# Charge and packing at a nanobody interface with a DUF3795 protein

The site on this DUF3795 domain-containing protein from Desulfosporosinus mixes arginines and acidic residues with tyrosines and leucines. A binder must cover the nonpolar surfaces while compensating the charged groups for any water it displaces.

Target sequence: MEEIAFCGNNCTMCPRYTATVSGDILRLKAVAELWYRLGYRDTIVSTDKIMCYGCPSSSFCRYEIQQCASEKRVNNCGSCKEYPCYLMIKCFEQTQKYAESLKWKCTEKEYRCLEIAFFSKKENLDSANN

Starting nanobody (VHH): QVQLVESGGGLVQAGGSLRLSCAASGRTSSIFRMGWFRQAPGKEREIVGAINLIRGYTYYADSVRGRVTISRDYAQNTVYLQMNSLKPEDTAVYYCAAGEGPLSDEDESGNFYDYWGQGTQVTVSS

Co-folded model of the target and the binder:
């Protein structure tokens, strides 16, 4: 089952989510190292800080889009009547900027995974808005 | 361009408090979020916390566990970092940074902030 987060990320391809649901601490450590190598973190963080249970399962998310979507009681931002709001437009712009910066820091396989997981937000949310 | 200037650093005893300020100037309408980072000698830079300038949502690193508060003053284009219950391990140069995207887990790295201040030294004596 495809799991689209509030922000449009695809959890089924997300290294953090898939490692978390696997229950494999070594996979979580590998993701923490990957996040550091890719520049998503300034240090190799502990596994508890790399875990991600996904938006529908998480009571714990402190990130801005998840908080807004929860307050509005939508399944994801594509279901919001204000979609695409200013917050999501800025999110899409930042996503594109980061996708370009990461193209040369990853293997092709890694980049494909990130592209499906993180760089397809708008496409995923537009489908939900149908 | 955006310029960021930190102030308020100094020497303080353990258990004390300090408020840092970050004044933004230039093309500030392009800024969507601001963050505070710190770097201790011999260590990598780490996030302390961040605030979204549009909606006011905040994020704080676990290492500061309820001891800091980030706030803003729109009238002066200034963001503050209030630090309480300071410990010697909080000794570092503190940097203000600004970016254009919303707060997200992927943005806990300084690599995603476009503008940086010069830093202000905070020293916590035991």
């Amino acid at each position: 089952m495809e799991e689209i987060a509030f922000c449009g990320n695809n959890c089924t391809m997300c290294p953090r989510y898939t490692a978390t649901v696997s229950g494999d601490i070594l996979r979580l450590k590998a993701v923490a190292e990957l996040w550091y190598r890719l520049g998503y973190r300034d240090t190799i963080v502990s596994t508890d800080k790399i875990m991600c249970y996904g938006c529908p399962s998480s009571s714990f998310c402190r990130y801005e889009i998840q908080q807004c979507a929860s307050e509005k009681r939508v399944n994801n931002c594509g279901s919001c009547k204000e979609y695409p709001c200013y917050l999501m437009i800025k999110c899409f712009e930042q996503t594109q900027k980061y996708a370009e910066s990461l193209k040369w820091k990853c293997t092709e396989k890694e980049y494909r995974c990130l592209e499906i997981a993180f760089f397809s937000k708008k496409e995923n949310l537009d489908s939900a808005n149908n | 361009q955006v310029q960021l200037v930190e102030s308020g650093g100094g020497l303080v005893q353990a258990g004390g408090s300090l408020r840092l300020s970050c004044a933004a100037s230039g093309r500030t309408s392009s800024i969507f979020r601001m963050g505070w980072f710190r770097q201790a000698p011999g260590k990598e830079r780490e996030i302390v916390g961040a605030i979204n300038l549009i909606r006011g949502y905040t994020y704080y690193a676990d290492s500061v566990r309820g001891r800091v508060t980030i706030s803003r003053d729109y009238a002066q284009n200034t963001v503050y970092l209030q630090m309480n219950s300071l410990k010697p391990e909080d000794t570092a140069v503190y940097y203000c940074a600004a970016g254009e995207g919303p707060l997200s887990d992927e943005d806990e790295s300084g690599n995603f902030y476009d503008y940086w201040g010069q830093g202000t030294q905070v020293t916590v004596s035991s």

All structures and outcomes here are a model's predictions, not laboratory measurements. Numbering is sequential along each chain rather than by an antibody scheme. Each candidate mutates the binder's parent sequence, the best design so far, which stays in place unless a replacement is stated.

## 1. N52V+E106G

In CDR2, N52 hydrogen-bonds to target E64; in CDR3, E106 rests against target Y40. The candidate is a better predicted binder and becomes the parent sequence. V52 meets target R62, G106 makes little contact, and binder D105 gains a hydrogen bond to target W35. Glycine may let the loop settle, although either mutation could be responsible.

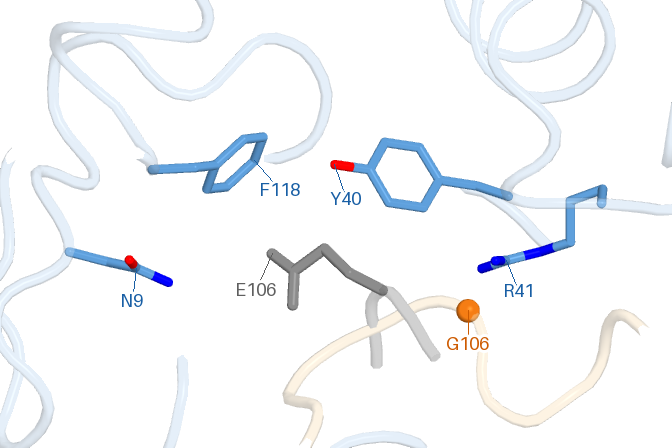
E106G near target Y40 and R41, with the old side chain gray, the new orange and target residues blue. Throughout, dashed lines are the polar contacts of just the one model drawn; the text counts only contacts that most of the models share.

## 2. Y57R+S109P

CDR2's Y57 touches target R62 and hydrogen-bonds to Q67, while CDR3's S109 bonds to target D42 and the G39 backbone. The mutations are predicted to impair binding severely, and no reliable pose emerges. Proline may distort the loop, or arginine may repel target R62.

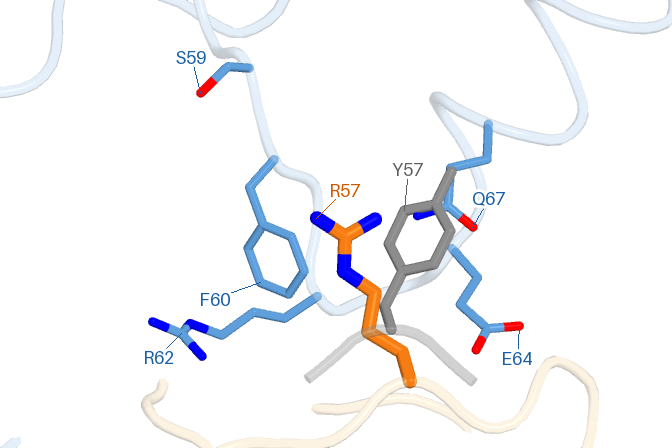
Y57R beside target R62, E64 and Q67.

## 3. D105W+G110E

Within CDR3, D105 forms salt bridges with target R16 and R41, and the G110 backbone bonds to target D42. This is a far poorer predicted binder, with no dependable placement. Replacing a small anion with a bulky indole plausibly leaves both arginines uncompensated.

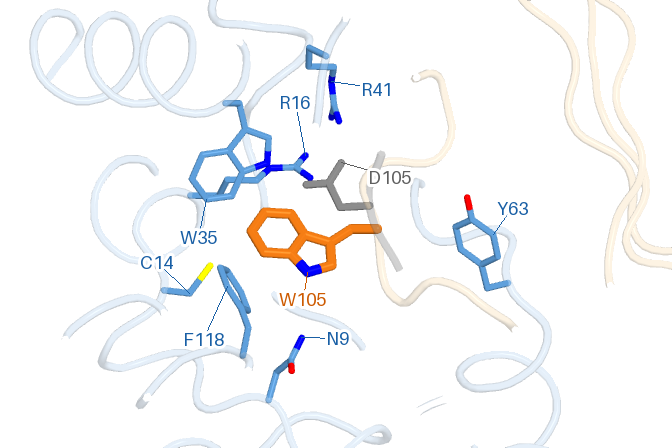
D105W among target R16, W35 and R41.

## 4. R55G+F112H

CDR2's R55 pairs with target E64 and E71; CDR3's F112 lies against target G39, Y40 and Y98. The pair is predicted to impair binding greatly. Without a trustworthy pose, lost charge pairing and weaker aromatic packing remain conjectures.

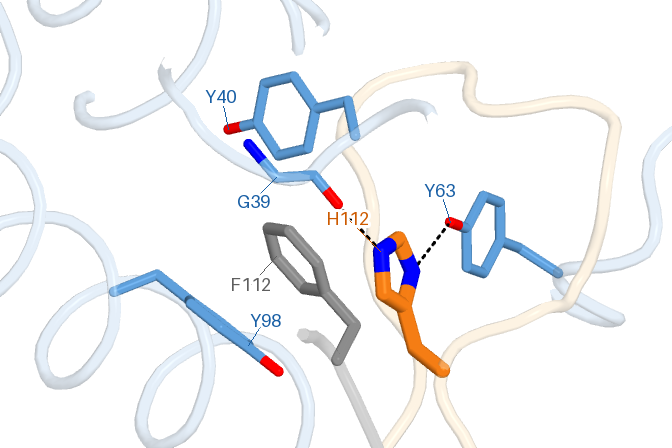
F112H beside target Y40 and Y98.

## 5. G106L+S109Y

G106 only grazes target Y40 and R41, while S109 sits against both. The result is a much poorer predicted binder that cannot be placed with confidence. Two large side chains probably crowd this stretch of CDR3.

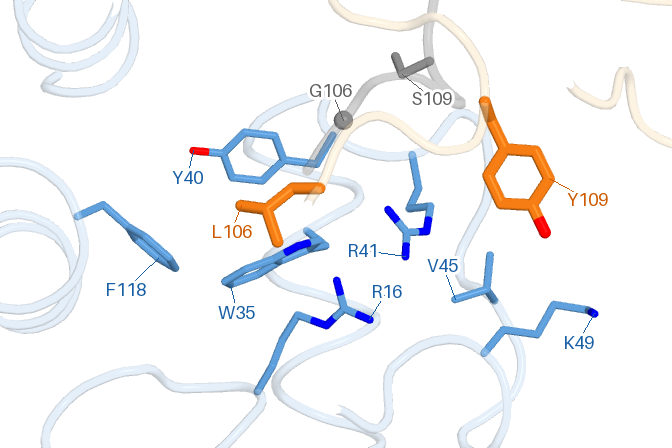
G106L+S109Y near target W35, Y40 and R41.

## 6. N111L

N111, in CDR3, hydrogen-bonds to the backbone of target G39. Leucine is predicted to impair binding. It still touches G39, but its side chain cannot hydrogen-bond, and binder L103 loses a backbone bond to target Y63. In this parent sequence, the packing apparently fails to repay those losses.

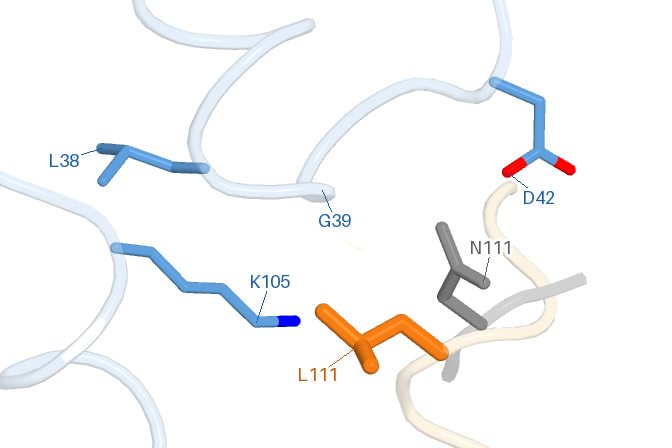
N111L beside target L38 and G39.

## 7. S29R+P102L

CDR1's S29 has no persistent contact, whereas CDR3's P102 nestles among target Y63, L87, K90 and C91. The candidate is a poorer predicted binder. L102 keeps Y63 and K90 but loses the other two, suggesting that the compact proline ring fits better.

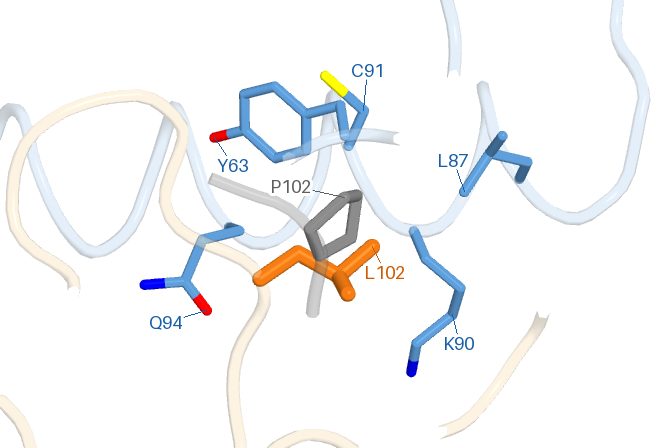
P102L among target Y63, L87, K90 and C91.

## 8. R33G+G101S

R33 in CDR1 brushes target Q94 and Y98, and G101 in CDR3 brushes Q94. Together the mutations are predicted to impair binding. S101 now packs against Q94, but G33 has no lasting contact and binder D114 loses its salt bridge to target K97, perhaps because CDR3 rearranges.

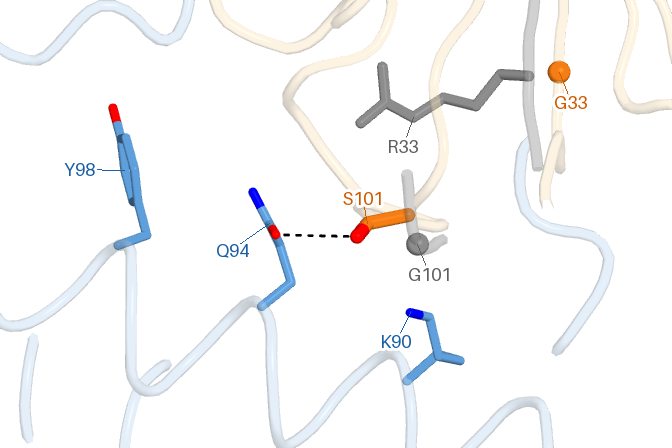
R33G+G101S near target Q94 and Y98.

## 9. R33K+S109G

R33 lies at the margin of the interface, while S109 contacts target residues G39 through D42. This better predicted binder becomes the parent sequence. K33 remains peripheral, G109 bonds backbone to backbone with target Y40, and binder framework residue R45 pairs with target D42. Glycine may allow a closer approach, though lysine could also contribute.

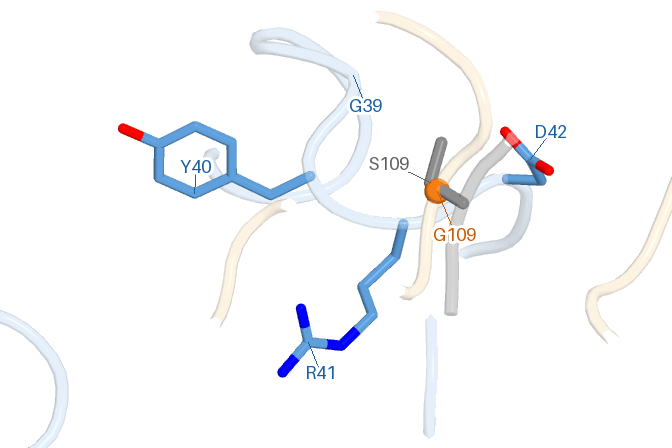
S109G along target G39, Y40, R41 and D42.

## 10. E108W+D114W

These CDR3 carboxylates form salt bridges, E108 with target R41 and D114 with target K97. The double mutant is a poorer predicted binder. Each tryptophan leans on the same partner, and W108 adds target F60, but extra surface seems an inadequate substitute for complementary charge.

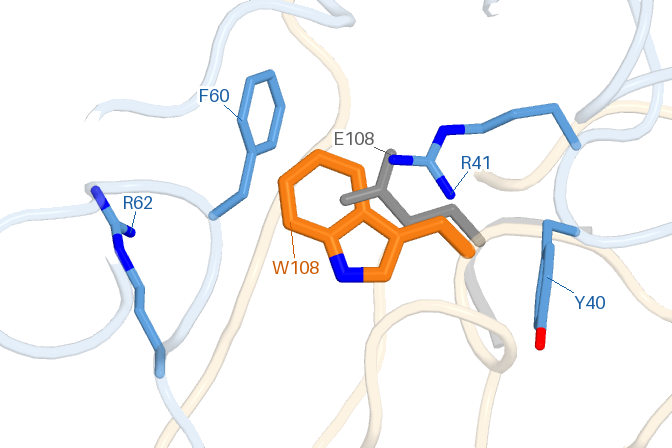
E108W near target R41 and F60.

## 11. R55I+L103D

R55 pairs with target E71, and CDR3's L103 lightly touches target R62 and E64. The mutations are predicted to impair binding sharply. The pose moves, D103 makes a backbone bond to target R62, and binder D105 loses its bridge to target R16. A new carboxylate near target E64 may be repelled.

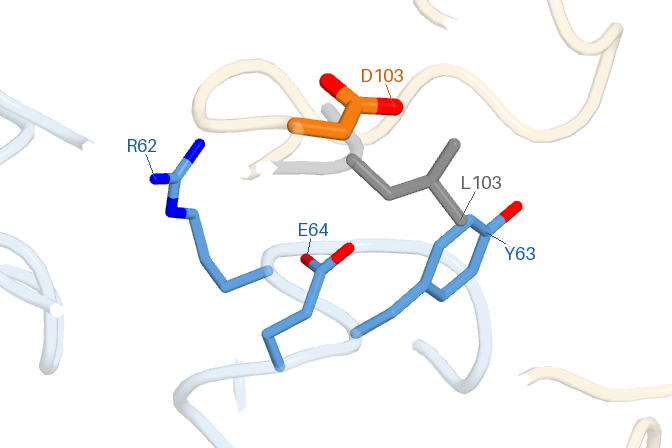
L103D beside target R62, Y63 and E64.

## 12. G109S+N111L

G109 bonds to the backbone of target Y40, and N111 rests on target G39. The pair is predicted to improve binding and is carried forward. S109 regains its bond to G39, while L111 reaches target Y40 and Y98, whose rings plausibly give leucine the nonpolar setting it lacked in candidate 6. The two candidates differ only at position 33, so lysine there appears preferable to arginine in this background.

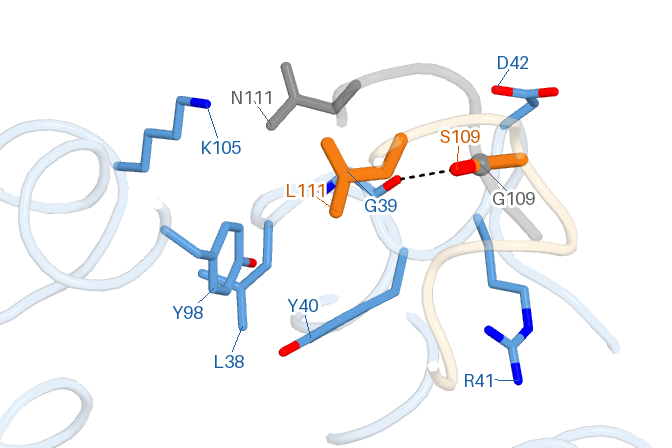
G109S+N111L near target G39, Y40 and Y98.

## 13. Y57L+D105N

Y57 spans target E64, Q67 and C68 and hydrogen-bonds to E71; D105 engages target R16, W35, Y40 and R41. A far poorer predicted binder results. L57 retains only E64, and N105 touches only target Y63. Losing the hydroxyl and losing the charge could both matter.

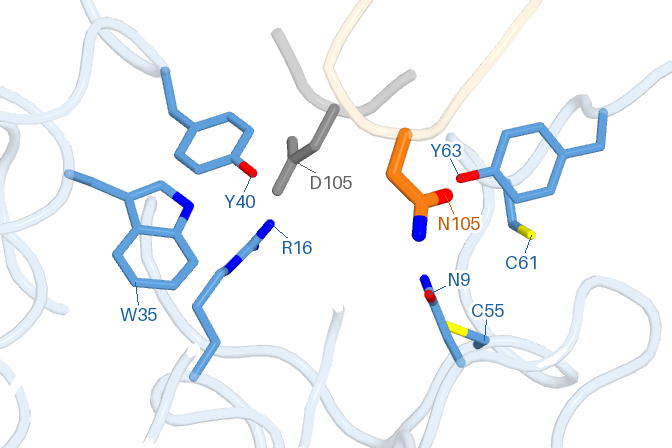
D105N near target R16, W35 and Y63.

## 14. Y59F+G106E

CDR2's Y59 contacts target F60 and Y63, while G106 skims target Y40. The combination is predicted to impair binding. F59 disengages, and E106 bonds to target R16, R41 and W35 as binder D105 loses its hold on R16 and W35. The neighbouring carboxylates seem to compete for one site.

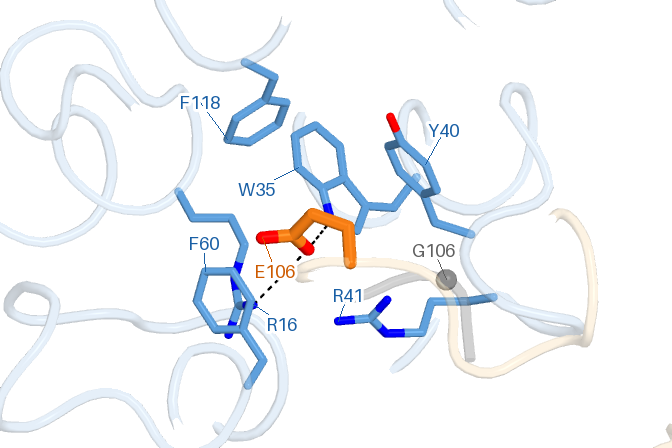
G106E among target R16, W35 and R41.

## 15. D105N+L111F

D105 bridges target R16 and R41, and L111 covers target G39, Y40 and Y98. This candidate is a much poorer predicted binder. F111 keeps those contacts and adds target L102, whereas N105 loses both salt bridges. The missing charge is the likelier cause, although D105N is never tested alone.

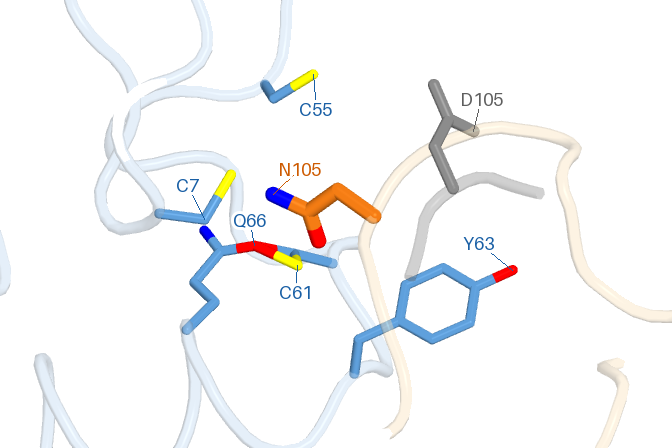
D105N near target C61 and Y63, with the old binder laid onto the new pose.

## 16. S29F

S29, in CDR1, makes no stable contact with the target. Phenylalanine is predicted to improve binding and enters the parent sequence. F29 makes none either, and binder D105 stops packing against target Y40, so the contacts do not explain the gain.

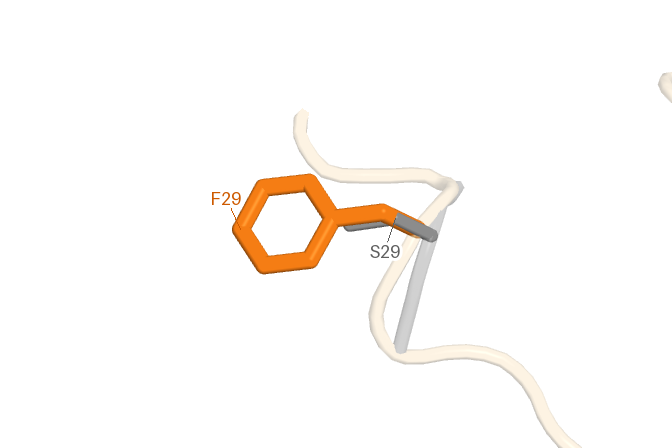
S29F, with no target residue close enough to draw.

## 17. L103M+G106Y

L103 lies against target Y63 and E64, bonding to the latter through its backbone; G106 scarcely reaches target Y40. The mutations are predicted to impair binding greatly. Y106 packs against Y40, but M103 loses E64 and only grazes Y63. Added bulk at 106 may displace the loop.

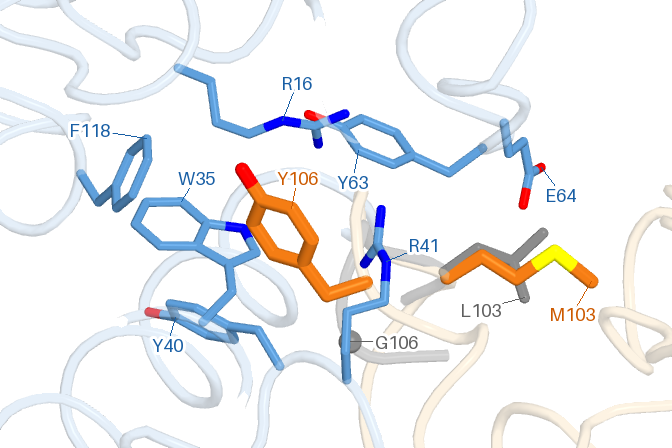
L103M+G106Y near target Y40, Y63 and E64.

## 18. G99S+D107E

Neither G99 nor D107, both in CDR3, contacts the target consistently. The candidate is a far poorer predicted binder. E107 meets target Y63 in an altered pose, and binder F32 loses target K90. The original residues may support the loop's shape.

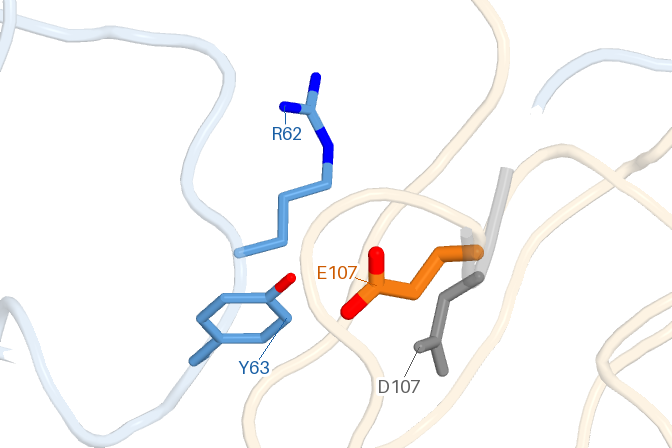
D107E beside target R62 and Y63.

## What the target asks of a binder

The best design is candidate 16, a far better predicted binder than the start, with a confidently modelled interface. Its net mutations are S29F+R33K+N52V+E106G+N111L.

Final sequence: QVQLVESGGGLVQAGGSLRLSCAASGRTFSIFKMGWFRQAPGKEREIVGAIVLIRGYTYYADSVRGRVTISRDYAQNTVYLQMNSLKPEDTAVYYCAAGEGPLSDGDESGLFYDYWGQGTQVTVSS

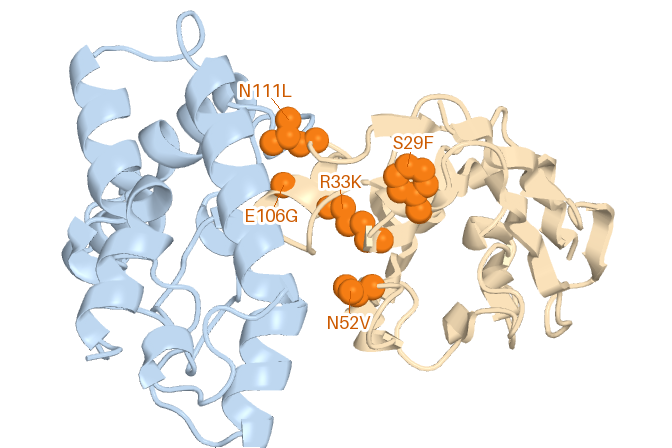
The final complex, with the target pale blue, the binder pale orange and side chains that differ from the start as orange spheres.

The predictions favor a carboxylate at binder position 105, where aspartate pairs with target R16 and R41 and hydrogen-bonds to W35. They also favor nonpolar packing around it: binder L111 and F112 on target Y40 and Y98, binder F32 and P102 on target L87 and K90, and binder L103 on target Y63. From CDR2, Y57 supplies a ring along the target helix and a hydrogen bond to its E71, while Y59 meets target Y63.

Small residues are preferred at binder positions 106 (glycine) and 109 (serine or glycine). Binder F29 and K33 are favored for reasons the contacts leave open, and the value of L111 appears to depend on its background. The predictions discourage neutralizing binder D105, placing an acid at 103 or 106, crowding 106 and 109, or trading salt bridges for tryptophans. Because these warnings come from paired mutations, the share of each position remains an inference.